Side-chain changes in a nanobody against a Fructobacillus head-tail connector protein

The target is a head-tail connector protein from Fructobacillus, and the sequence used may be one domain of it. The site combines helices rich in aromatic residues with a neighbouring loop.

Target sequence: MLVSIDKLKLSLRIDSSADDTLLTGYSTAAESYIKNAIGYDYDDFYTEERVKPLFTTAVIALASSYYTFRTSLSLVQSYPVDVAVESIIGQLRGEYVLFEEAKNADKSK

The binder is a nanobody (VHH) of 115 residues.

Starting design: QLQLVESGGGLVQAGGSMRLSCAASRNIFFYAMGWHRQAPGKQRELVAKIFFDETDYADSVKGRFTISRDNTKNTVYLQMNSLKVEDTAVYYCAAALSGYSLAYWGQGTQVTVSS

Co-folded model of the target and the binder:
Amino acid sequence: MLVSIDKLKLSLRIDSSADDTLLTGYSTAAESYIKNAIGYDYDDFYTEERVKPLFTTAVIALASSYYTFRTSLSLVQSYPVDVAVESIIGQLRGEYVLFEEAKNADKSK
Amino acid sequence: QLQLVESGGGLVQAGGSMRLSCAASRNIFFYAMGWHRQAPGKQRELVAKIFFDETDYADSVKGRFTISRDNTKNTVYLQMNSLKVEDTAVYYCAAALSGYSLAYWGQGTQVTVSS
Repeated sequence: MLVSIDKLKLSLRIDSSADDTLLTGYSTAAESYIKNAIGYDYDDFYTEERVKPLFTTAVIALASSYYTFRTSLSLVQSYPVDVAVESIIGQLRGEYVLFEEAKNADKSK
Repeated sequence: QLQLVESGGGLVQAGGSMRLSCAASRNIFFYAMGWHRQAPGKQRELVAKIFFDETDYADSVKGRFTISRDNTKNTVYLQMNSLKVEDTAVYYCAAALSGYSLAYWGQGTQVTVSS
């Protein structure tokens, strides 16, 4: 898990530890979803200085939406985050292809 | 595109039980899954929702219906106990990708509760 739940708690204005296990689960699920959409084979991609802020933003947005959605008797959220998350995924897919090519070129040496 | 196929509906006597299944065409781990129903002349209503390990129910079915899912089989279930004539409806499986505005619907399965 690359994104601290402290940042998630700050975004949600949570100042207690009562939901830490739940928030860790949501953050882990959000990271997995985004990595599945971008690329999972090279985790060090997500620690790159140009990548990490965008990845962190997407994870927090999606995990925050999981947390606020959990108590609603509704199948569809009133405040979806899909435009922002998909924009970040699209940008990072392009960067991931270049990162993967560089990794494969190094292996050929 | 997520495709949903309901099964398990049919005729049942009041007081009886029935289990509905909803088979999904891909992994549903990140989806909020729900069962809706529509009785003749009424609006479609959300009956049960499951989101990760969280479940929620309409007041009219609490204590009688249980939603569950098996992510390894991409399947959602609705266990319906103590059925009443008022539960007679077409039951629809629905899915929304969590955090997103889109929803996908099955074709529905008829449940008929006879007195």

All structures and outcomes here come from computation, and none from a binding measurement. Residues are numbered sequentially along each chain, without an antibody numbering scheme. Every mutation is in the binder, and each round is made from and compared with the baseline, the best design so far.

Round 1. What does A96L, in CDR3, do to the starting design?

Result: The variant is expected to be a stronger binder. Ala96 touches the target's Leu75, and leucine keeps that contact while also reaching target Phe69. The longer side chain probably fills hydrophobic space between the two. A96L joins the baseline.

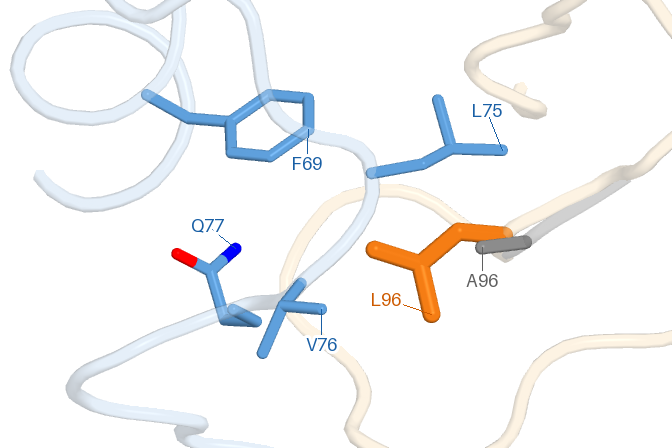
A96L with target Phe69, Leu75, Val76 and Gln77, showing the old side chain in gray, the new one in orange and target residues in blue. These views use one predicted model apiece and draw its polar contacts as dashes; some don't hold up in repeat predictions, and the text doesn't count them.

Round 2. How does S101N, further along CDR3, fare?

Result: A weaker binder is expected. Ser101 rests against target Pro80 and hydrogen-bonds to target Asp82 through both backbone and side chain. Asparagine keeps only the proline contact, suggesting that its larger amide fits less well than a hydroxyl. New packing between binder Leu96 and target Gln77 does not make up the difference.

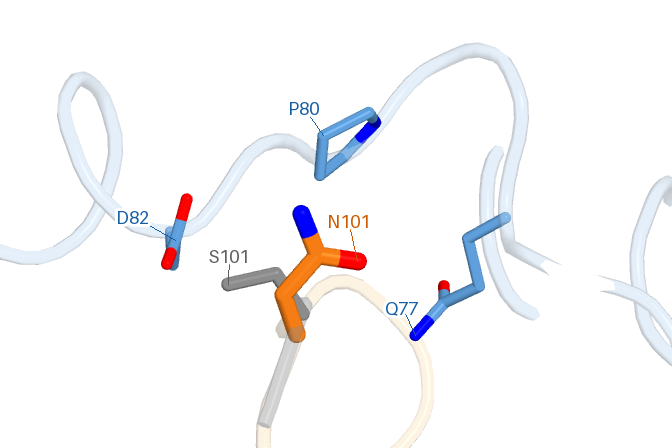
S101N beside target Gln77, Pro80 and Asp82.

Round 3. What happens when G99Y puts an aromatic ring in CDR3?

Result: This design is expected to be a much weaker binder. Gly99 makes a backbone-to-backbone hydrogen bond with target Val81. The tyrosine variant cannot be placed reliably on the target, so there are no new contacts to explain the drop.

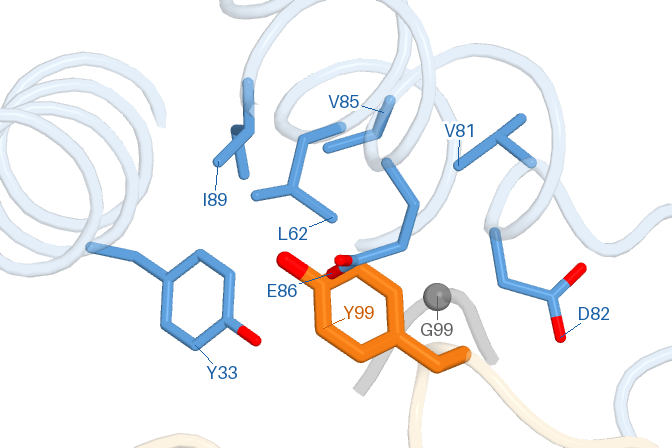
G99Y laid onto the earlier design's pose, with target Tyr33, Leu62, Val81, Val85 and Ile89.

Round 4. And G99F, the same ring without its hydroxyl?

Result: Again a much weaker binder is expected, and no dependable binding arrangement emerges. The hydroxyl alone is therefore unlikely to explain round 3. With its present neighbours, the loop may struggle to trade a flexible glycine for a ring.

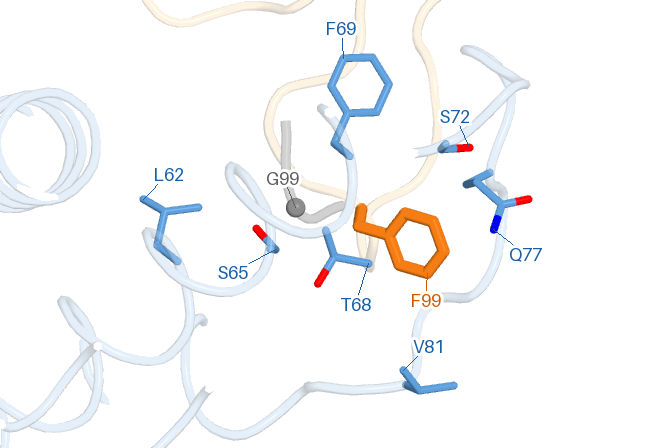
G99F with target Leu62, Ser65, Phe69 and Val81.

Round 5. What comes of L97D/G99F/S101N, all in CDR3?

Result: The combination is expected to be a weaker binder. Phe99 now settles against the target's Tyr33, Val81, Val85, Glu86 and Ile89, a largely hydrophobic patch suited to a ring. However, Asp97 gives up leucine's contact with target Tyr33, and Asn101 trades target Pro80 and Asp82 for a hydrogen bond to the backbone of target Gln77. Binder Ser98 also leaves target Tyr66, and binder Tyr100 loses its hydrogen bond to target Glu86. These losses may outweigh the new packing.

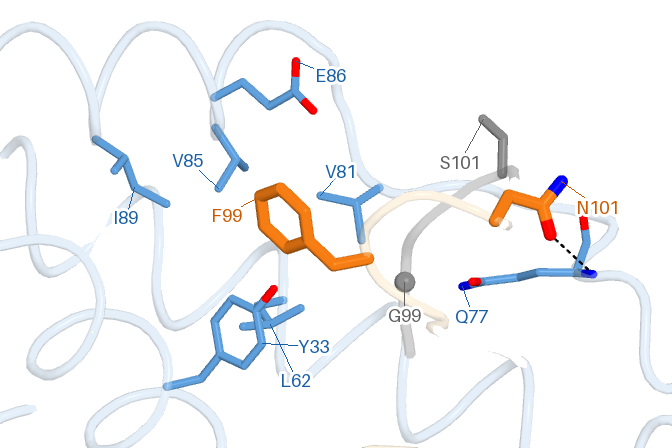
G99F/S101N with target Tyr33, Gln77, Val81, Val85 and Ile89.

Round 6. How does S98L/G99F/Y100L compare with the baseline?

Result: It is expected to be a far weaker binder. Leu98 keeps serine's contact with target Tyr66 and adds target Phe69, while Phe99 again meets the hydrophobic patch. Leu100, though, loses tyrosine's packing on target Asp82 and Glu86, and has no hydroxyl to bond to the latter. Binder Leu97 slips off target Tyr33, and binder Ser101 loses its backbone bond to target Asp82. The missing polar contacts are a plausible cause, but no mutation is isolated.

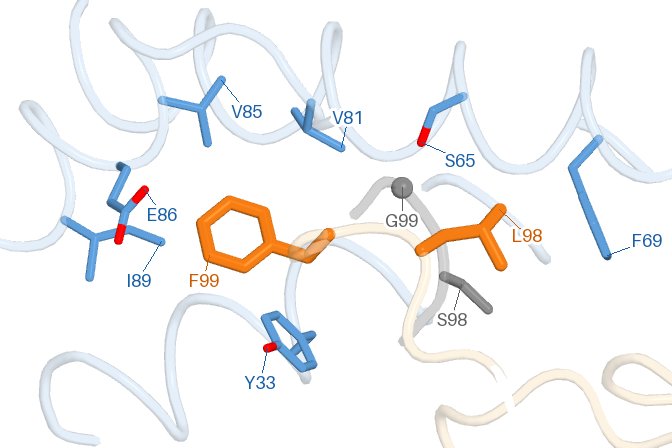
S98L/G99F with target Tyr33, Phe69, Val85 and Ile89.

Round 7. What does S98L do by itself?

Result: The prediction is a weaker binder. Leucine again extends the contact from target Tyr66 to Phe69. Binder Glu54 gains a salt bridge with target Arg70, and the backbone of binder Gly99 bonds to target Ser65 and Gln77. Yet binder Ser101 lets go of target Pro80 and Asp82, so the loop seems to rearrange at a net cost.

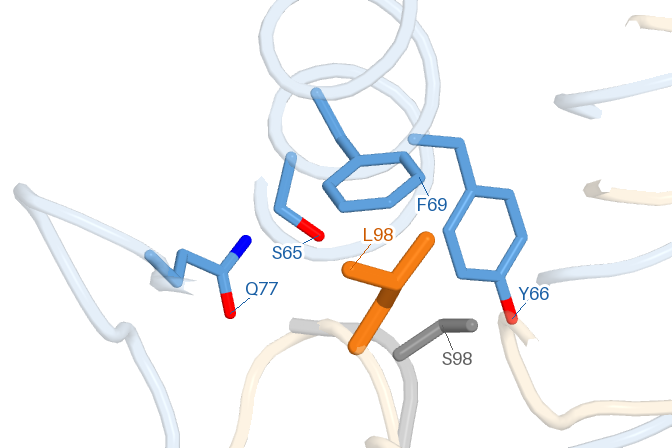
S98L among target Ser65, Tyr66, Phe69 and Gln77.

Round 8. What is the effect of S98L/G99F/A103L, also within CDR3?

Result: This variant is expected to be a stronger binder. Leu98 lies against target Tyr66 and Phe69. Phe99 retains glycine's backbone bond to target Val81 while its ring contacts the target's Tyr33, Leu62, Val81, Val85, Glu86 and Ile89. Leu103 reaches target Leu75 and Val76, where alanine had no lasting contact. Binder Ser101 gains hydrogen bonds to target Ser78, although some packing is lost, including that of binder Leu97 on target Tyr33.

S98L and G99F are each unfavorable alone, so their value depends on context. Leu103 may brace the loop so that the larger side chains fit, but A103L is never tried alone and the credit belongs to the set. All three mutations join A96L in the baseline.

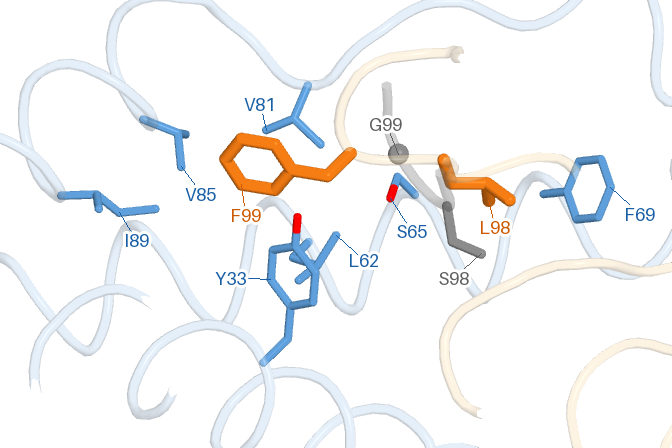
S98L/G99F with target Tyr33, Leu62, Phe69, Val81 and Ile89.

Round 9. How does F30L/A32I/L98N, spanning CDR1 and CDR3, turn out?

Result: A far weaker binder is expected. In the baseline, Phe30 touches target Ser32 and Tyr33, Ala32 touches target Phe69, and Leu98 meets target Tyr66 and Phe69. The variant has no trustworthy placement. Losing a ring, crowding a small position and putting an amide against aromatic residues could each contribute.

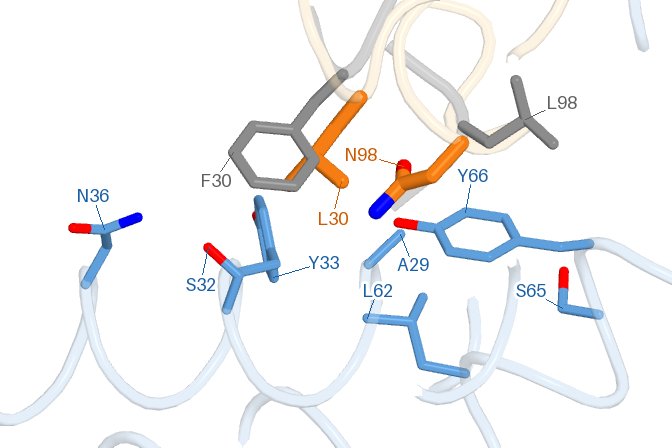
F30L/L98N with target Ala29, Ser32, Tyr33 and Tyr66.

Round 10. What follows from L97Y alone?

Result: The design is expected to be a much weaker binder. Leu97 in CDR3 only grazes target Tyr33, whereas tyrosine packs against it and forms a hydrogen bond. Elsewhere, framework Leu46 loses target Leu75 and binder Ser101 loses target Tyr79. These modest shifts do not readily explain so large a decline.

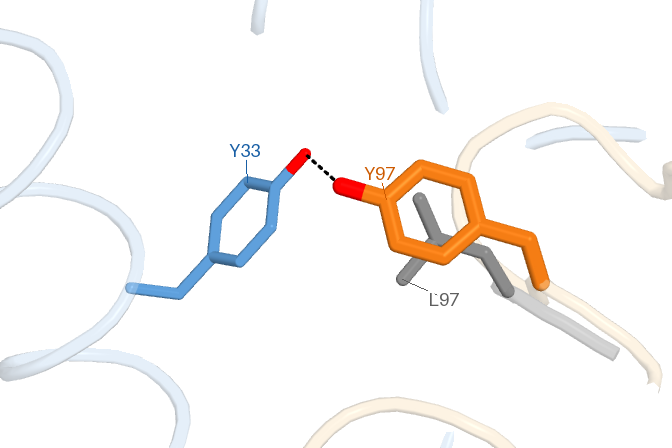
L97Y next to target Tyr33.

Round 11. Where does L96E/F99G/S101N stand against the baseline?

Result: It is expected to be a far weaker binder, and no convincing complex is modelled. Glu96 puts a charge where leucine met target Phe69 and Leu75. Gly99 removes the ring from the hydrophobic patch, and Asn101 replaces the serine that bonded to target Ser78. Each is plausibly harmful, but their shares cannot be separated.

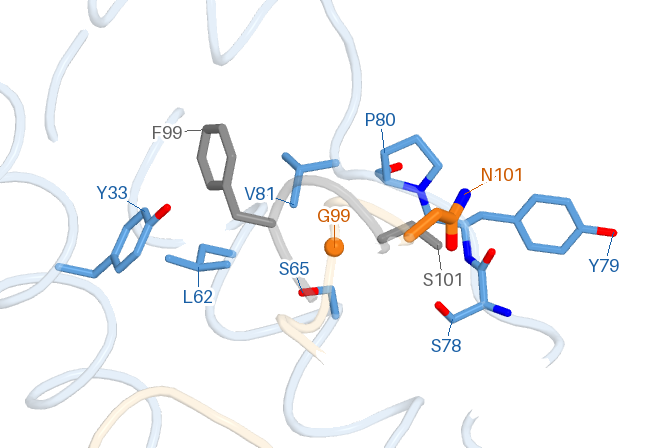
F99G/S101N laid onto the earlier design's pose, with target Tyr33, Leu62, Ser78, Pro80 and Val81.

Round 12. What if F30G/F99G/L103A shrinks three residues?

Result: A much weaker binder is predicted, with no reliable placement. The mutations remove the side chains that met target Ser32 and Tyr33, the patch around target Val81, and target Leu75 and Val76. This sequence differs from the round 7 variant only by F30G. That variant still had a defined interface, which suggests that the binder's Phe30 helps seat it.

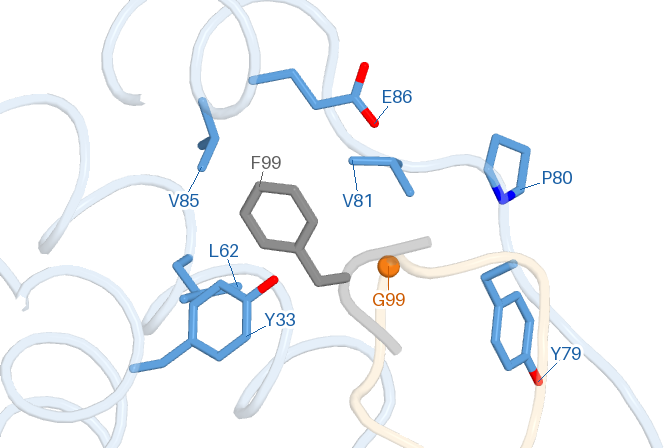
F99G with target Tyr33, Leu62, Val81 and Val85.

Round 13. How does the design respond to E54M/Y100N/S101H, in CDR2 and CDR3?

Result: It is expected to become a far weaker binder. Glu54 contacts target Leu22, while methionine merely brushes target Tyr26. Asn100 loses tyrosine's hold on target Glu86, probably for lack of reach. His101 keeps target Pro80 but drops the hydrogen bonds to target Ser78. Nearby packing also thins, as binder Phe99 leaves target Val85 and binder Leu103 leaves target Val76.

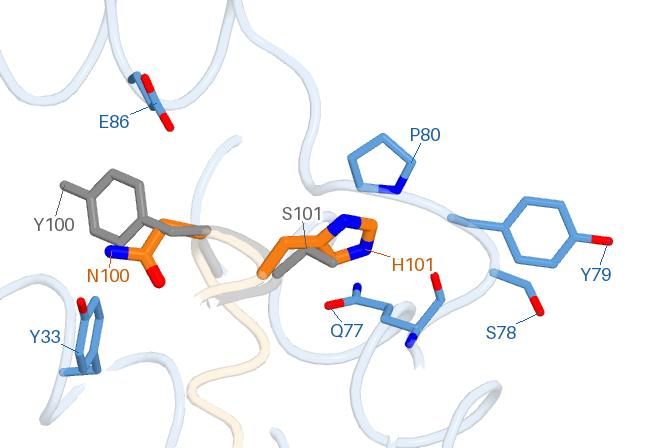
Y100N/S101H with target Ser78, Tyr79, Pro80 and Glu86.

Round 14. What does L96G do?

Result: The glycine variant is expected to be a much weaker binder. It loses leucine's contact with target Phe69 and scarcely reaches target Leu75. Binder Phe99 also loses its backbone bond to target Val81, and binder Ser101 its bond to the backbone of target Ser78. New contacts from binder Ala32 and Lys49 do not compensate. Together with round 1, this suggests that Leu96 both fills hydrophobic space and supports the rest of CDR3.

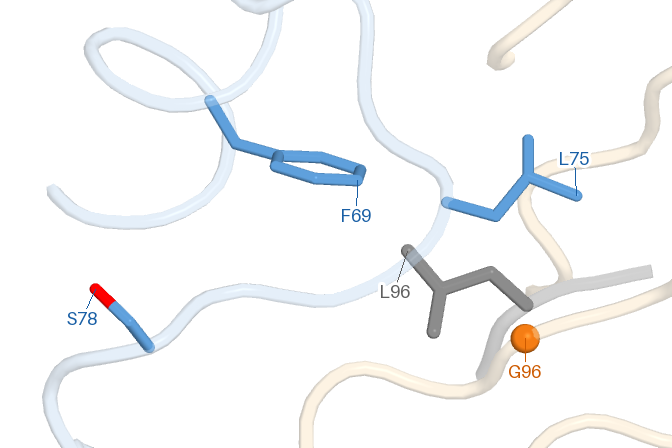
L96G with target Phe69, Leu75 and Ser78.

Round 15. How do the chemically similar replacements F30M/D56E/L96I fare?

Result: Together they are expected to give a far weaker binder. In the baseline, Phe30 meets target Ser32 and Tyr33, Asp56 in CDR2 meets target Leu73, and Leu96 meets target Phe69 and Leu75. The variant cannot be positioned with confidence. Shape may matter as much as chemical class at one or more of these positions.

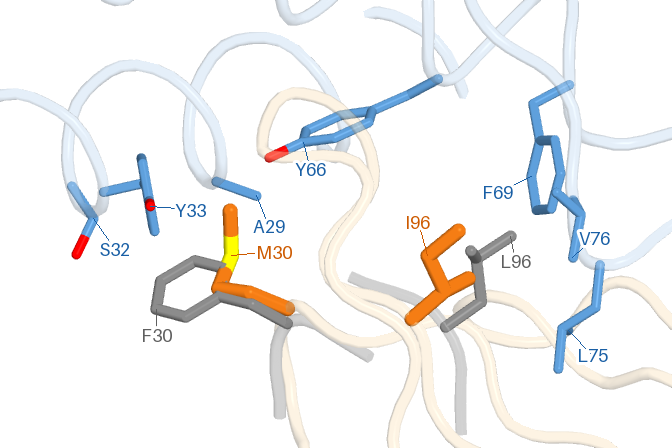
F30M/L96I with target Ser32, Tyr33, Phe69 and Leu75.

Round 16. What is predicted for A32L/Y100N/S101Y?

Result: This is expected to be a much weaker binder, and its position on the target is uncertain. Larger side chains replace Ala32, beside target Phe69, and Ser101, beside target Ser78, Tyr79 and Pro80. Asn100 removes the tyrosine that bonded to target Glu86. Crowding and lost hydrogen bonds are both possible causes.

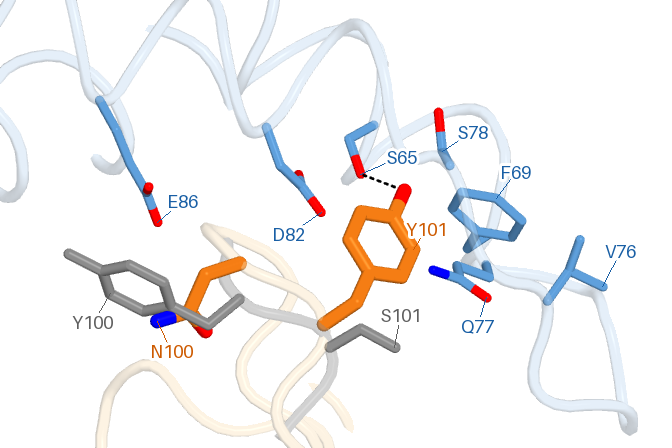
Y100N/S101Y with target Gln77, Ser78, Asp82 and Glu86.

Round 17. What about E54V/Y100N/S101L?

Result: A far weaker binder is expected. Val54 only skims target Leu22, Tyr26 and Arg70, and Asn100 hardly reaches target Glu86. Leu101 preserves serine's packing on target Tyr79 and Pro80 but not its bonds to target Ser78. Binder Phe99 loses its backbone bond to target Val81, and binder Leu103 leaves target Leu75. The polar contacts at binder positions 100 and 101 may help keep CDR3 aligned.

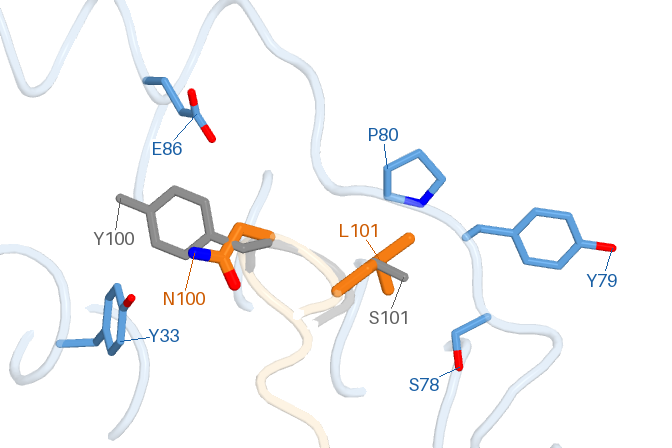
Y100N/S101L with target Tyr33, Ser78, Tyr79, Pro80 and Glu86.

The best design overall is the round 8 baseline, carrying A96L/S98L/G99F/A103L. It is expected to be a much stronger binder than the starting design, and its interface is predicted with moderate confidence.

Final design: QLQLVESGGGLVQAGGSMRLSCAASRNIFFYAMGWHRQAPGKQRELVAKIFFDETDYADSVKGRFTISRDNTKNTVYLQMNSLKVEDTAVYYCAALLLFYSLLYWGQGTQVTVSS

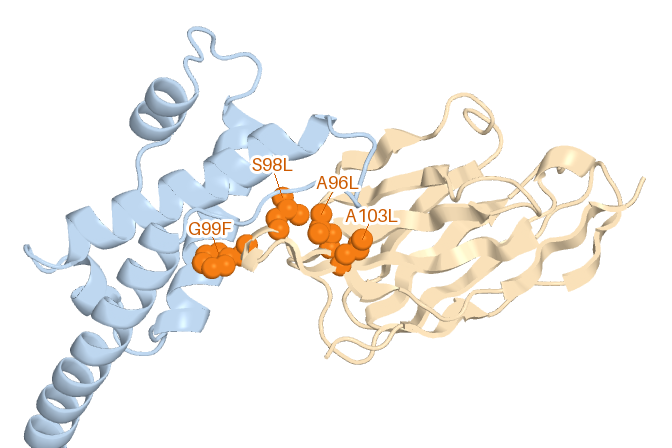
The final complex, with the target in pale blue, the binder in pale orange and the side chains that differ from the start as orange spheres.

What does this target want from a binder? The predictions favor a CDR3 with closely fitted hydrophobic side chains: Leu96 against target Phe69 and Leu75, Leu98 against target Tyr66 and Phe69, Phe99 in the patch around target Tyr33 and Val81, and Leu103 on target Leu75 and Val76. The last three are favored as a set. Hydrogen bonds accompany this packing, from the binder's backbone at 99 to target Val81, from the long Tyr100 to target Glu86, and from the small Ser101 to target Ser78.

Outside CDR3, the favored design keeps an aromatic Phe30 and a small Ala32. Binder Phe51 and Phe52 cover the target's helices, Lys49 bonds to the target's backbone, and framework His36 and Leu46 meet its loop, though none of these five is tested by mutation.

The predictions argue against glycine at binder position 96, tyrosine at 97, asparagine at 101, and enlarging 98 or 99 in isolation. Every design that replaces binder Phe30, Ala32 or Tyr100 is also expected to bind much more weakly, although that evidence comes from combined mutations.